# A helical minibinder against Marinomonas MarR

The binder covers a mostly helical surface of MarR, the multiple antibiotic resistance protein from Marinomonas. A hydrophobic patch lies beside a polar loop and a helix bearing charged side chains, with the target's C-terminal segment along one edge.

Target sequence: MTLNKQQINEQLFSSIGFLLGRTNHIKDRLLDQYLAQEEITSSQVKVLLILYFMGTQRSSDISKTLSVDGSAMTRMLDRLEKKQLIKRETDLEDRRSTLIQLTEEGRIVTDRAMPFIQTAIDHLVDCLSTQEQQNLQHCLSKIVSSFPSEKFVLSK

Starting binder, 63 residues in two helices: MLTETEQFRKDFREAAQKEGKKYQKRYDETGDPEYLIQGKELAEKLLALFLKGLKEVKKREAQ

Structure prediction before any mutation:
């Protein structure tokens, strides 16, 4: 069977890359939908999860971790602080740096939010059979494992 | 006086943060932002393990 030129171009140049980006966007929209009852967004929950599992962080390090520019990060942190989910302190070792910490309420909200993350993923893949979900996981895992984090770090 | 579930949450979070501090230390020492990415990847793996462990603890506590 011979693919015509248009079919080859569609397969080679956009389908996997576009679909990965589009699927991730849909995932975040579903997460926004489920997190609305906690009055937080998918972007905000990513910050909360980092603080929950990694502890206190500099705001600039969160920005780098999530690939969000500093002004967008500042606005996001302002909203989280207004909701009393985080608190800010000046870093005594670097006064130009701000330390971000979960509050007790932030921890509680994050605990409640975590099951919604699973629910959003379940909804995303509900259109797939069990075998298709296993195949997807296998293929994505294979890709991810071919780019281990150490591969991008030159020495340890 | 924590319930079994609350104790699991606390213990898991403390262990997770201890591991995460290693990546922060490596970033602070090297300036290489890839260590922050490795920390984020750790947090994502820990989320999955946490939800699995939490389900098991809640199941035992309900019995």
């Amino acid at each position: 069977m011979t693919l015509n030129k248009q079919q080859i171009n569609e397969q080679l140049f956009s389908s996997i890359g576009f679909l990965l980006g589009r699927t991730n966007h849909i995932k975040d929209r579903l997460l926004d939908q489920y997190l609305a009852q906690e009055e937080i967004t998918s972007s905000q929950v990513k910050v909360l999860l980092i603080l929950y599992f990694m502890g206190t962080q500099r705001s600039s390090d969160i920005s780098k971790t999530l690939s969000v520019d500093g002004s967008a990060m500042t606005r996001m942190l302002d909203r989280l602080e207004k909701k009393q989910l985080i608190k800010r302190e000046t870093d005594l070792e670097d006064r130009r740096s701000t330390l971000i910490q979960l509050t007790e309420e932030g921890r509680i909200v994050t605990d409640r939010a975590m099951p919604f993350i699973q629910t959003a993923i379940d909804h995303l893949v509900d259109c797939l059979s069990t075998q298709e979900q296993q195949n997807l996981q296998h293929c994505l895992s294979k890709i991810v494992s071919s780019f281990p984090s150490e591969k991008f770090v030159l020495s340890k | 006086m924590l319930t079994e579930t609350e104790q699991f949450r606390k213990d898991f979070r403390e262990a997770a943060q201890k591991e995460g501090k290693k990546y922060q230390k490596r970033y602070d020492e090297t300036g290489d932002p890839e260590y922050l990415i490795q920390g984020k990847e750790l947090a994502e793996k820990l989320l999955a393990l946490f939800l699995k462990g939490l389900k098991e603890v809640k199941k035992r506590e309900a019995q």

Every structure here, and every gain, loss or tie, is a computational estimate rather than a measurement. Each variant is built on the incumbent, the best design so far, and compared with it. All changes are in the binder.

## Helix 1 and the hydrophobic patch

Ala16→Ser probably leaves the binder holding the target more tightly. Both side chains rest against the target's Phe53, so a small residue remains at this spot, now with a hydroxyl. Elsewhere, binder Glu34 loses touch with the target's Phe152. These contacts do not explain the gain, but Ser16 is carried forward.

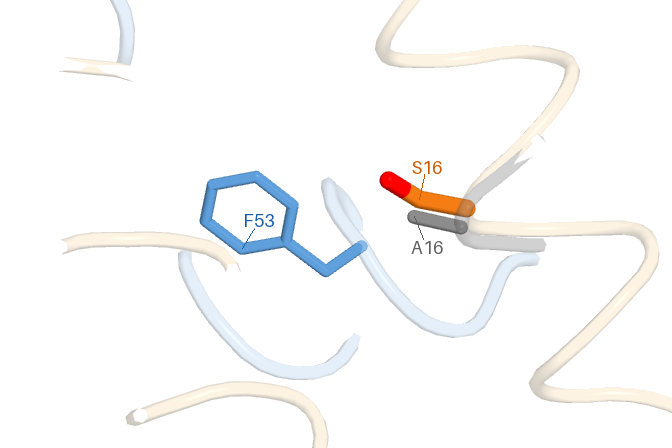
Ala16→Ser beside the target's Phe53, with the old side chain gray, the new one orange and target residues blue. In every panel, a dashed line is a polar contact in that particular model; a bond that most other predictions lack is treated as absent in the text.

The binder bearing Gly20→Asp + Leu42→Ile is predicted to engage the target far less tightly than the incumbent does. Gly20 grazes the target's Met54 and Leu42 leans on it, whereas the variant cannot be placed reliably. A carboxylate may be unwelcome so near that hydrophobic residue, though the two changes cannot be separated.

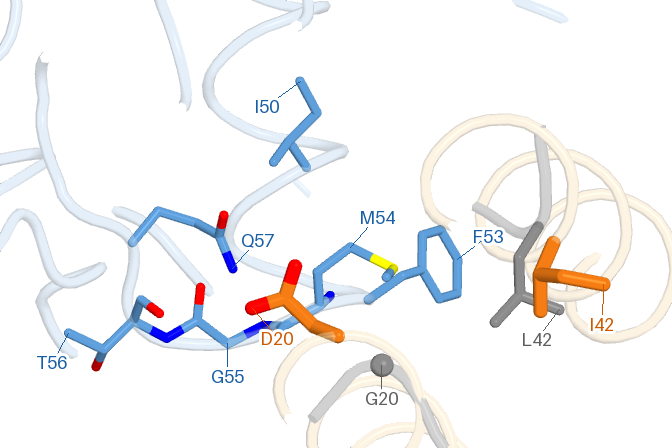
Gly20→Asp + Leu42→Ile laid onto the earlier pose, near the target's Phe53, Met54 and Gly55.

As a result of Phe12→Met, computed affinity decreases. Phe12, in helix 1, lies against the target's Phe53, while methionine finds no lasting partner. Binder Leu47 also loses the target's Leu49. Despite new contacts elsewhere, a flexible chain seems a poor substitute for a broad aromatic ring.

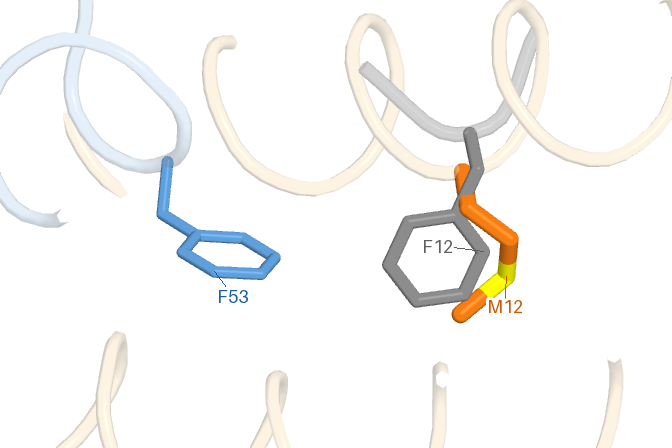
Phe12→Met near the target's Phe53.

## Around the turn between the helices

Glu34→Phe + Leu36→Met probably leaves the binder much more loosely attached. Early in helix 2, the incumbent's Glu34 hydrogen-bonds to the target's Ser149, and its Leu36 sits against the target's Asp61 and Lys64. The variant has no dependable pose, so neither change can be singled out.

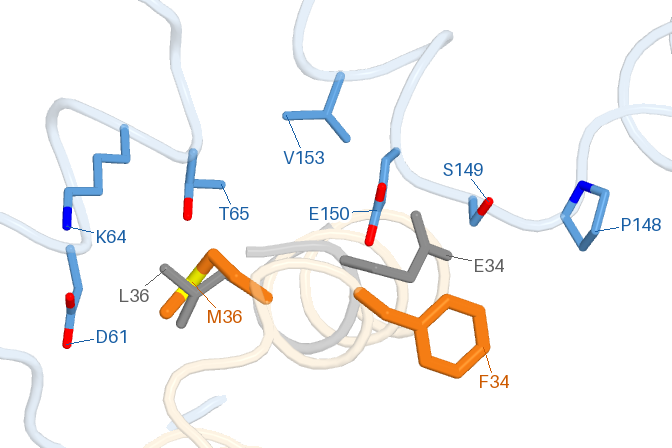
Glu34→Phe + Leu36→Met with the target's Asp61, Lys64, Ser149 and Val153.

With Thr30→Gln, the binder is expected to engage the target far more weakly than the incumbent does. Thr30 ends helix 1 without any consistent target contact, yet replacing it leaves the complex uncertain. Contacts offer no explanation; perhaps threonine helps shape the turn.

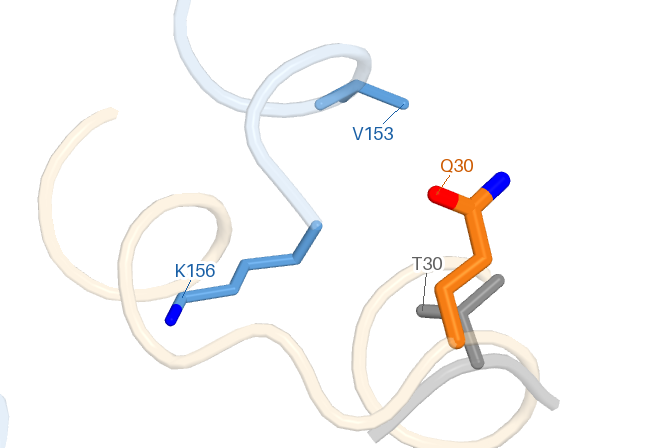
Thr30→Gln near the target's Val153 and Lys156.

Following Lys21→Gln + Glu34→Met, predicted affinity increases. Lys21, in helix 1, has no regular partner, but Gln21 hydrogen-bonds to the backbone of the target's Met54 and Thr56. An amide suits such exposed backbone groups. Met34 gives up the hydrogen bond to the target's Ser149 while staying against it, and binder Gln24 gains a hydrogen bond to the target's Gln57. The credit cannot be divided, and both changes are kept.

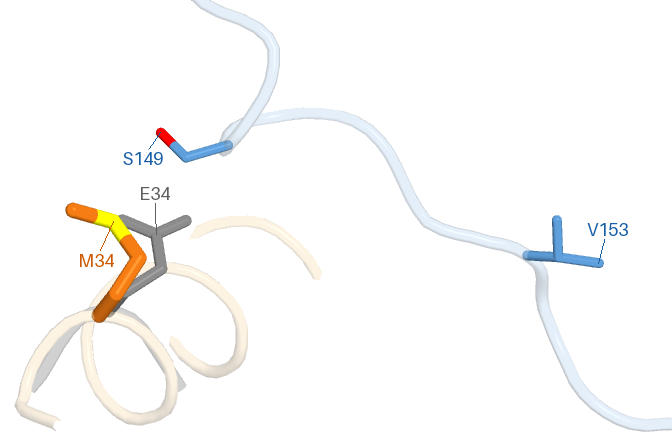
Glu34→Met beside the target's Ser149 and Val153.

Met34→Gln + Leu46→Phe probably loosens the binder's hold. Gln34 only brushes the target's Ser149, and binder Gln24 loses its bond to the target's Gln57. Further along helix 2, Phe46 meets the target's Phe53 just as leucine does, so the larger ring finds no new partner. Either change could be responsible.

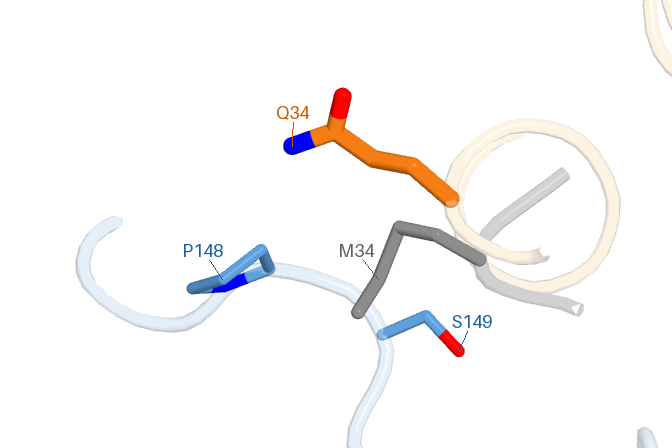
Met34→Gln near the target's Pro148 and Ser149.

## The polar rim

The binder carrying Gln24→Arg + Lys40→Ser engages the target, in the model, much less tightly than the incumbent does. Gln24 hydrogen-bonds to the target's Gln57 and Asp61. Arginine bonds instead to the backbone of the target's Thr56 and brings positive charge near the target's Arg58. In helix 2, Lys40 lies along the target's Thr65 and Leu66, whereas short Ser40 scarcely reaches Thr65. Both repulsion and lost packing are plausible costs.

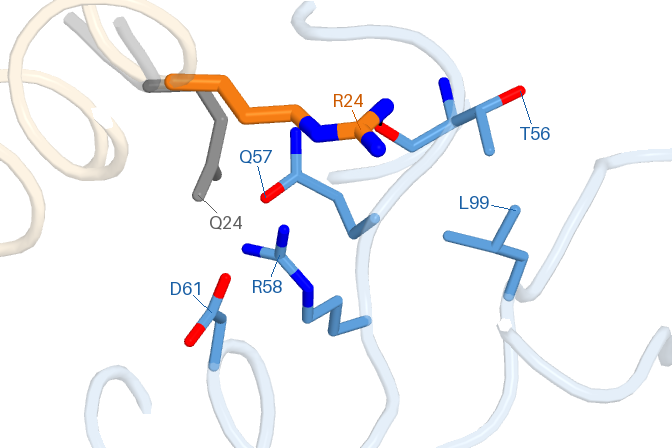
Gln24→Arg among the target's Thr56, Gln57, Arg58 and Asp61.

With Ile37→Arg + Gly53→Glu, computed affinity rises. Neither of these helix 2 positions touches the target consistently in the incumbent. Arg37 now forms a salt bridge with the target's Glu150, while binder Glu53 stays out of contact, though it may steady the helix better than glycine. Neither is tested alone, and both join the incumbent.

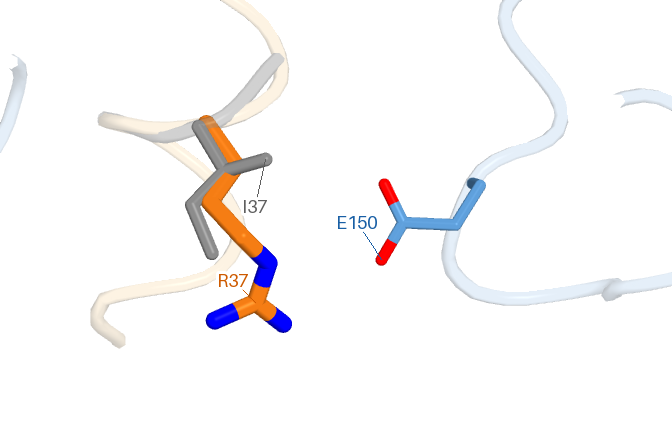
Ile37→Arg beside the target's Glu150.

Tyr23→Glu + Lys40→Glu probably weakens binding greatly. Tyr23, in helix 1, rests on the target's Phe152, and Lys40 on the target's Thr65. The variant yields no trustworthy pose. Carboxylates may be poor replacements for an aromatic ring and lysine's long hydrocarbon stem, but their separate effects are unknown.

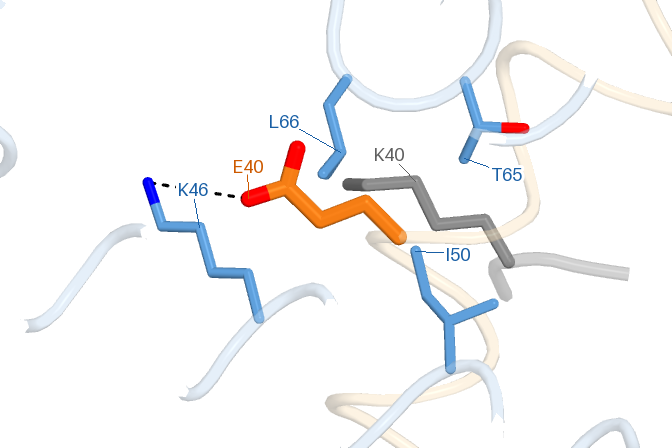
Lys40→Glu near the target's Lys46, Ile50, Thr65 and Leu66.

## The middle of the interface

The binder bearing Ala43→Val is predicted to grip the target more tightly than the incumbent does. From the middle of helix 2, alanine reaches only the target's Met54; valine also reaches the target's Leu49 and Phe53. Its extra methyl groups appear to fill spare hydrophobic space. Binder Gln17 gains contact with the target's Phe53, though binder Leu42 loses the target's Met54. Val43 is retained.

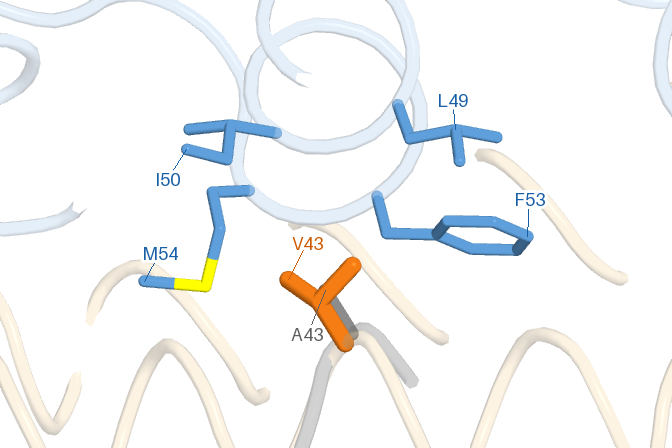
Ala43→Val among the target's Leu49, Ile50, Phe53 and Met54.

After Ser16→Thr + Leu47→Asp, modelled affinity falls sharply. Ser16 touches the target's Phe53, and Leu47 nestles among the target's Leu49, Phe53, Met114 and Ile117. No reliable complex emerges for the variant. Burying a charge in that greasy site is the likelier problem, although threonine's added bulk may contribute.

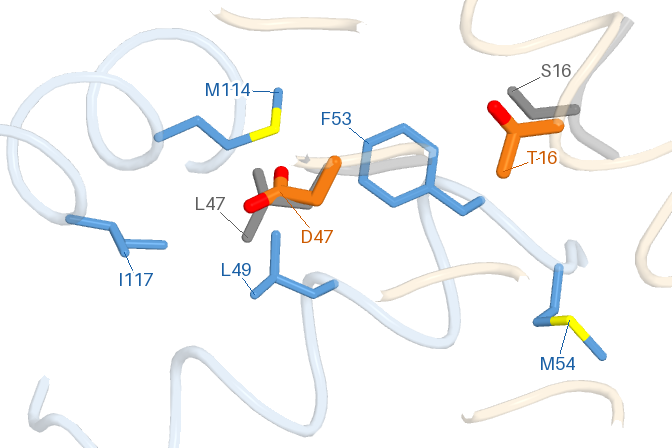
Ser16→Thr + Leu47→Asp laid onto the earlier pose, with the target's Leu49, Phe53, Met114 and Ile117.

## Facing the target's Asp61 and Lys64

Tyr27→Trp + Leu36→Lys probably leaves the binder holding on far less tightly. Tyr27, late in helix 1, lies against the target's Asp61 and hydrogen-bonds to the target's Lys64; tryptophan bonds to Asp61 instead. Lys36 trades leucine's packing against that same Lys64 for a salt bridge with Asp61. Attractive new pairings evidently need not repay what they displace.

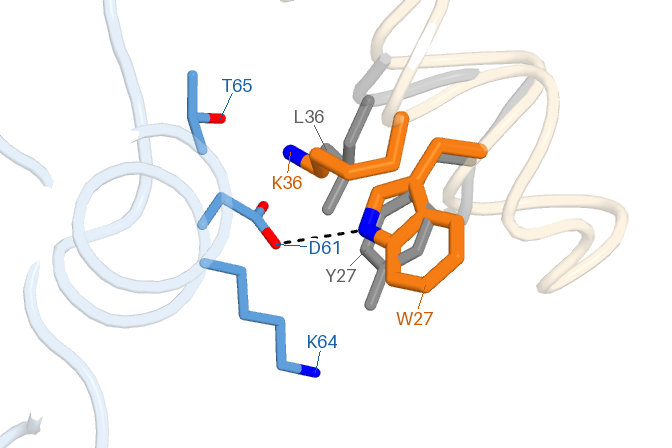
Tyr27→Trp + Leu36→Lys with the target's Asp61, Lys64 and Thr65.

With Leu36→Met alone, the binder is expected to engage the target much more weakly than the incumbent does. Methionine leaves the target's Lys64 for its Asp61 and Thr65, and binder Tyr27 loses its packing against Asp61. Leucine's branched shape may organize this corner, which would also fit both paired variants that replace it.

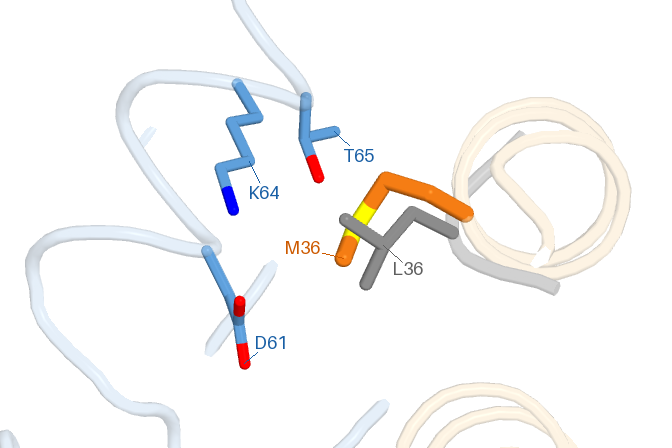
Leu36→Met beside the target's Asp61, Lys64 and Thr65.

## Along helix 2

As a result of Met34→Pro, predicted affinity drops steeply. Met34 by now rests on the target's Glu150 and Val153, but proline keeps no stable contact and the binder shifts. Binder Gln17, Gln24 and Tyr27 lose interactions with the target's Phe53, Gln57 and Asp61, respectively. Proline's short reach or rigid backbone may therefore disturb much more than its own site.

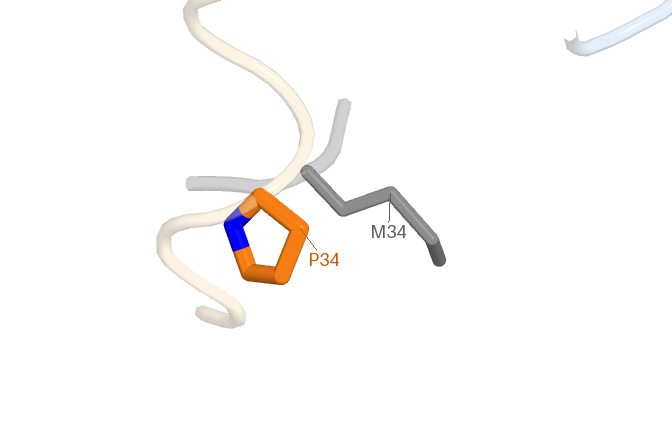
Met34→Pro with the old binder laid onto the new pose and no target residue close enough to draw.

Val43→Trp probably makes binding far weaker. Tryptophan keeps the target's Met54 but exchanges its Leu49 and Phe53 for Ile50 and Thr65. Binder Leu47 also comes away from the target's Met114 and Ile117. The site seems to have room for more than alanine but not for an indole ring.

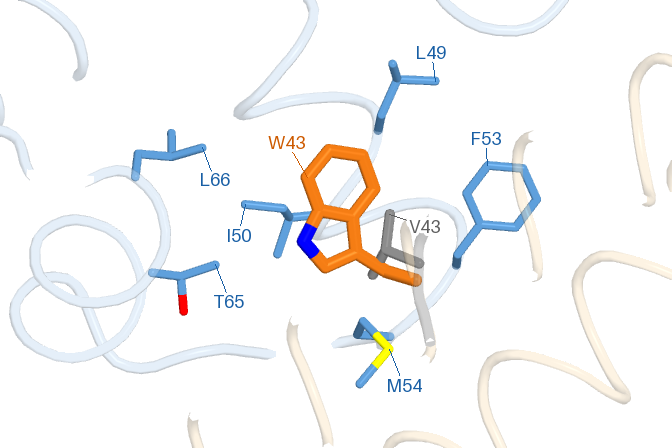
Val43→Trp among the target's Leu49, Ile50, Phe53, Met54 and Thr65.

## What this surface asks of a binder

The best design carries Ala16→Ser + Lys21→Gln + Glu34→Met + Ile37→Arg + Ala43→Val + Gly53→Glu. It is predicted to bind far better than the starting binder, with a confidently modelled interface.

Final sequence: MLTETEQFRKDFREASQKEGQKYQKRYDETGDPMYLRQGKELVEKLLALFLKELKEVKKREAQ

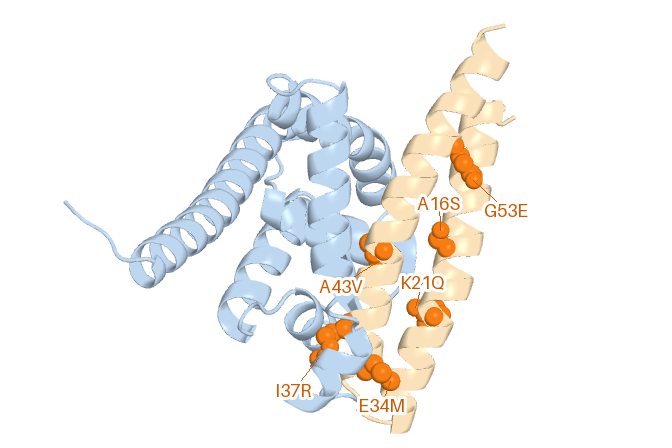
The final complex, with the target pale blue, the binder pale orange and side chains that differ from the start as orange spheres.

The predictions favor a closely fitted hydrophobic centre around the target's Phe53. On the binder, that means an aromatic Phe12, a small Ser16, a compact Val43 and a nonpolar Leu47. Binder Leu46, Phe50 and Leu51 complete the patch, the last two reaching the target's Met114.

At the rim, they favor neutral hydrogen-bonding groups: binder Gln17 and Gln21 for the target's backbone, Gln24 for its Gln57 and Asp61, and Tyr27 for its Lys64. Binder Arg9 and Asp28 pair with the target's Asp111 and Arg58, though neither is varied. Leu36, Thr30 and the long Lys40 look worth preserving. Binder Met34 and Arg37 cover the target's C-terminal edge, where Arg37 finally rests on Phe152, so its earlier salt bridge should not be relied on.

The predictions disfavor tryptophan at binder position 43, proline at 34 and methionine at 12 or 36. With less certainty, since these changes come in pairs, they also argue against acidic residues facing the hydrophobic patch and positive charge beside the target's Arg58.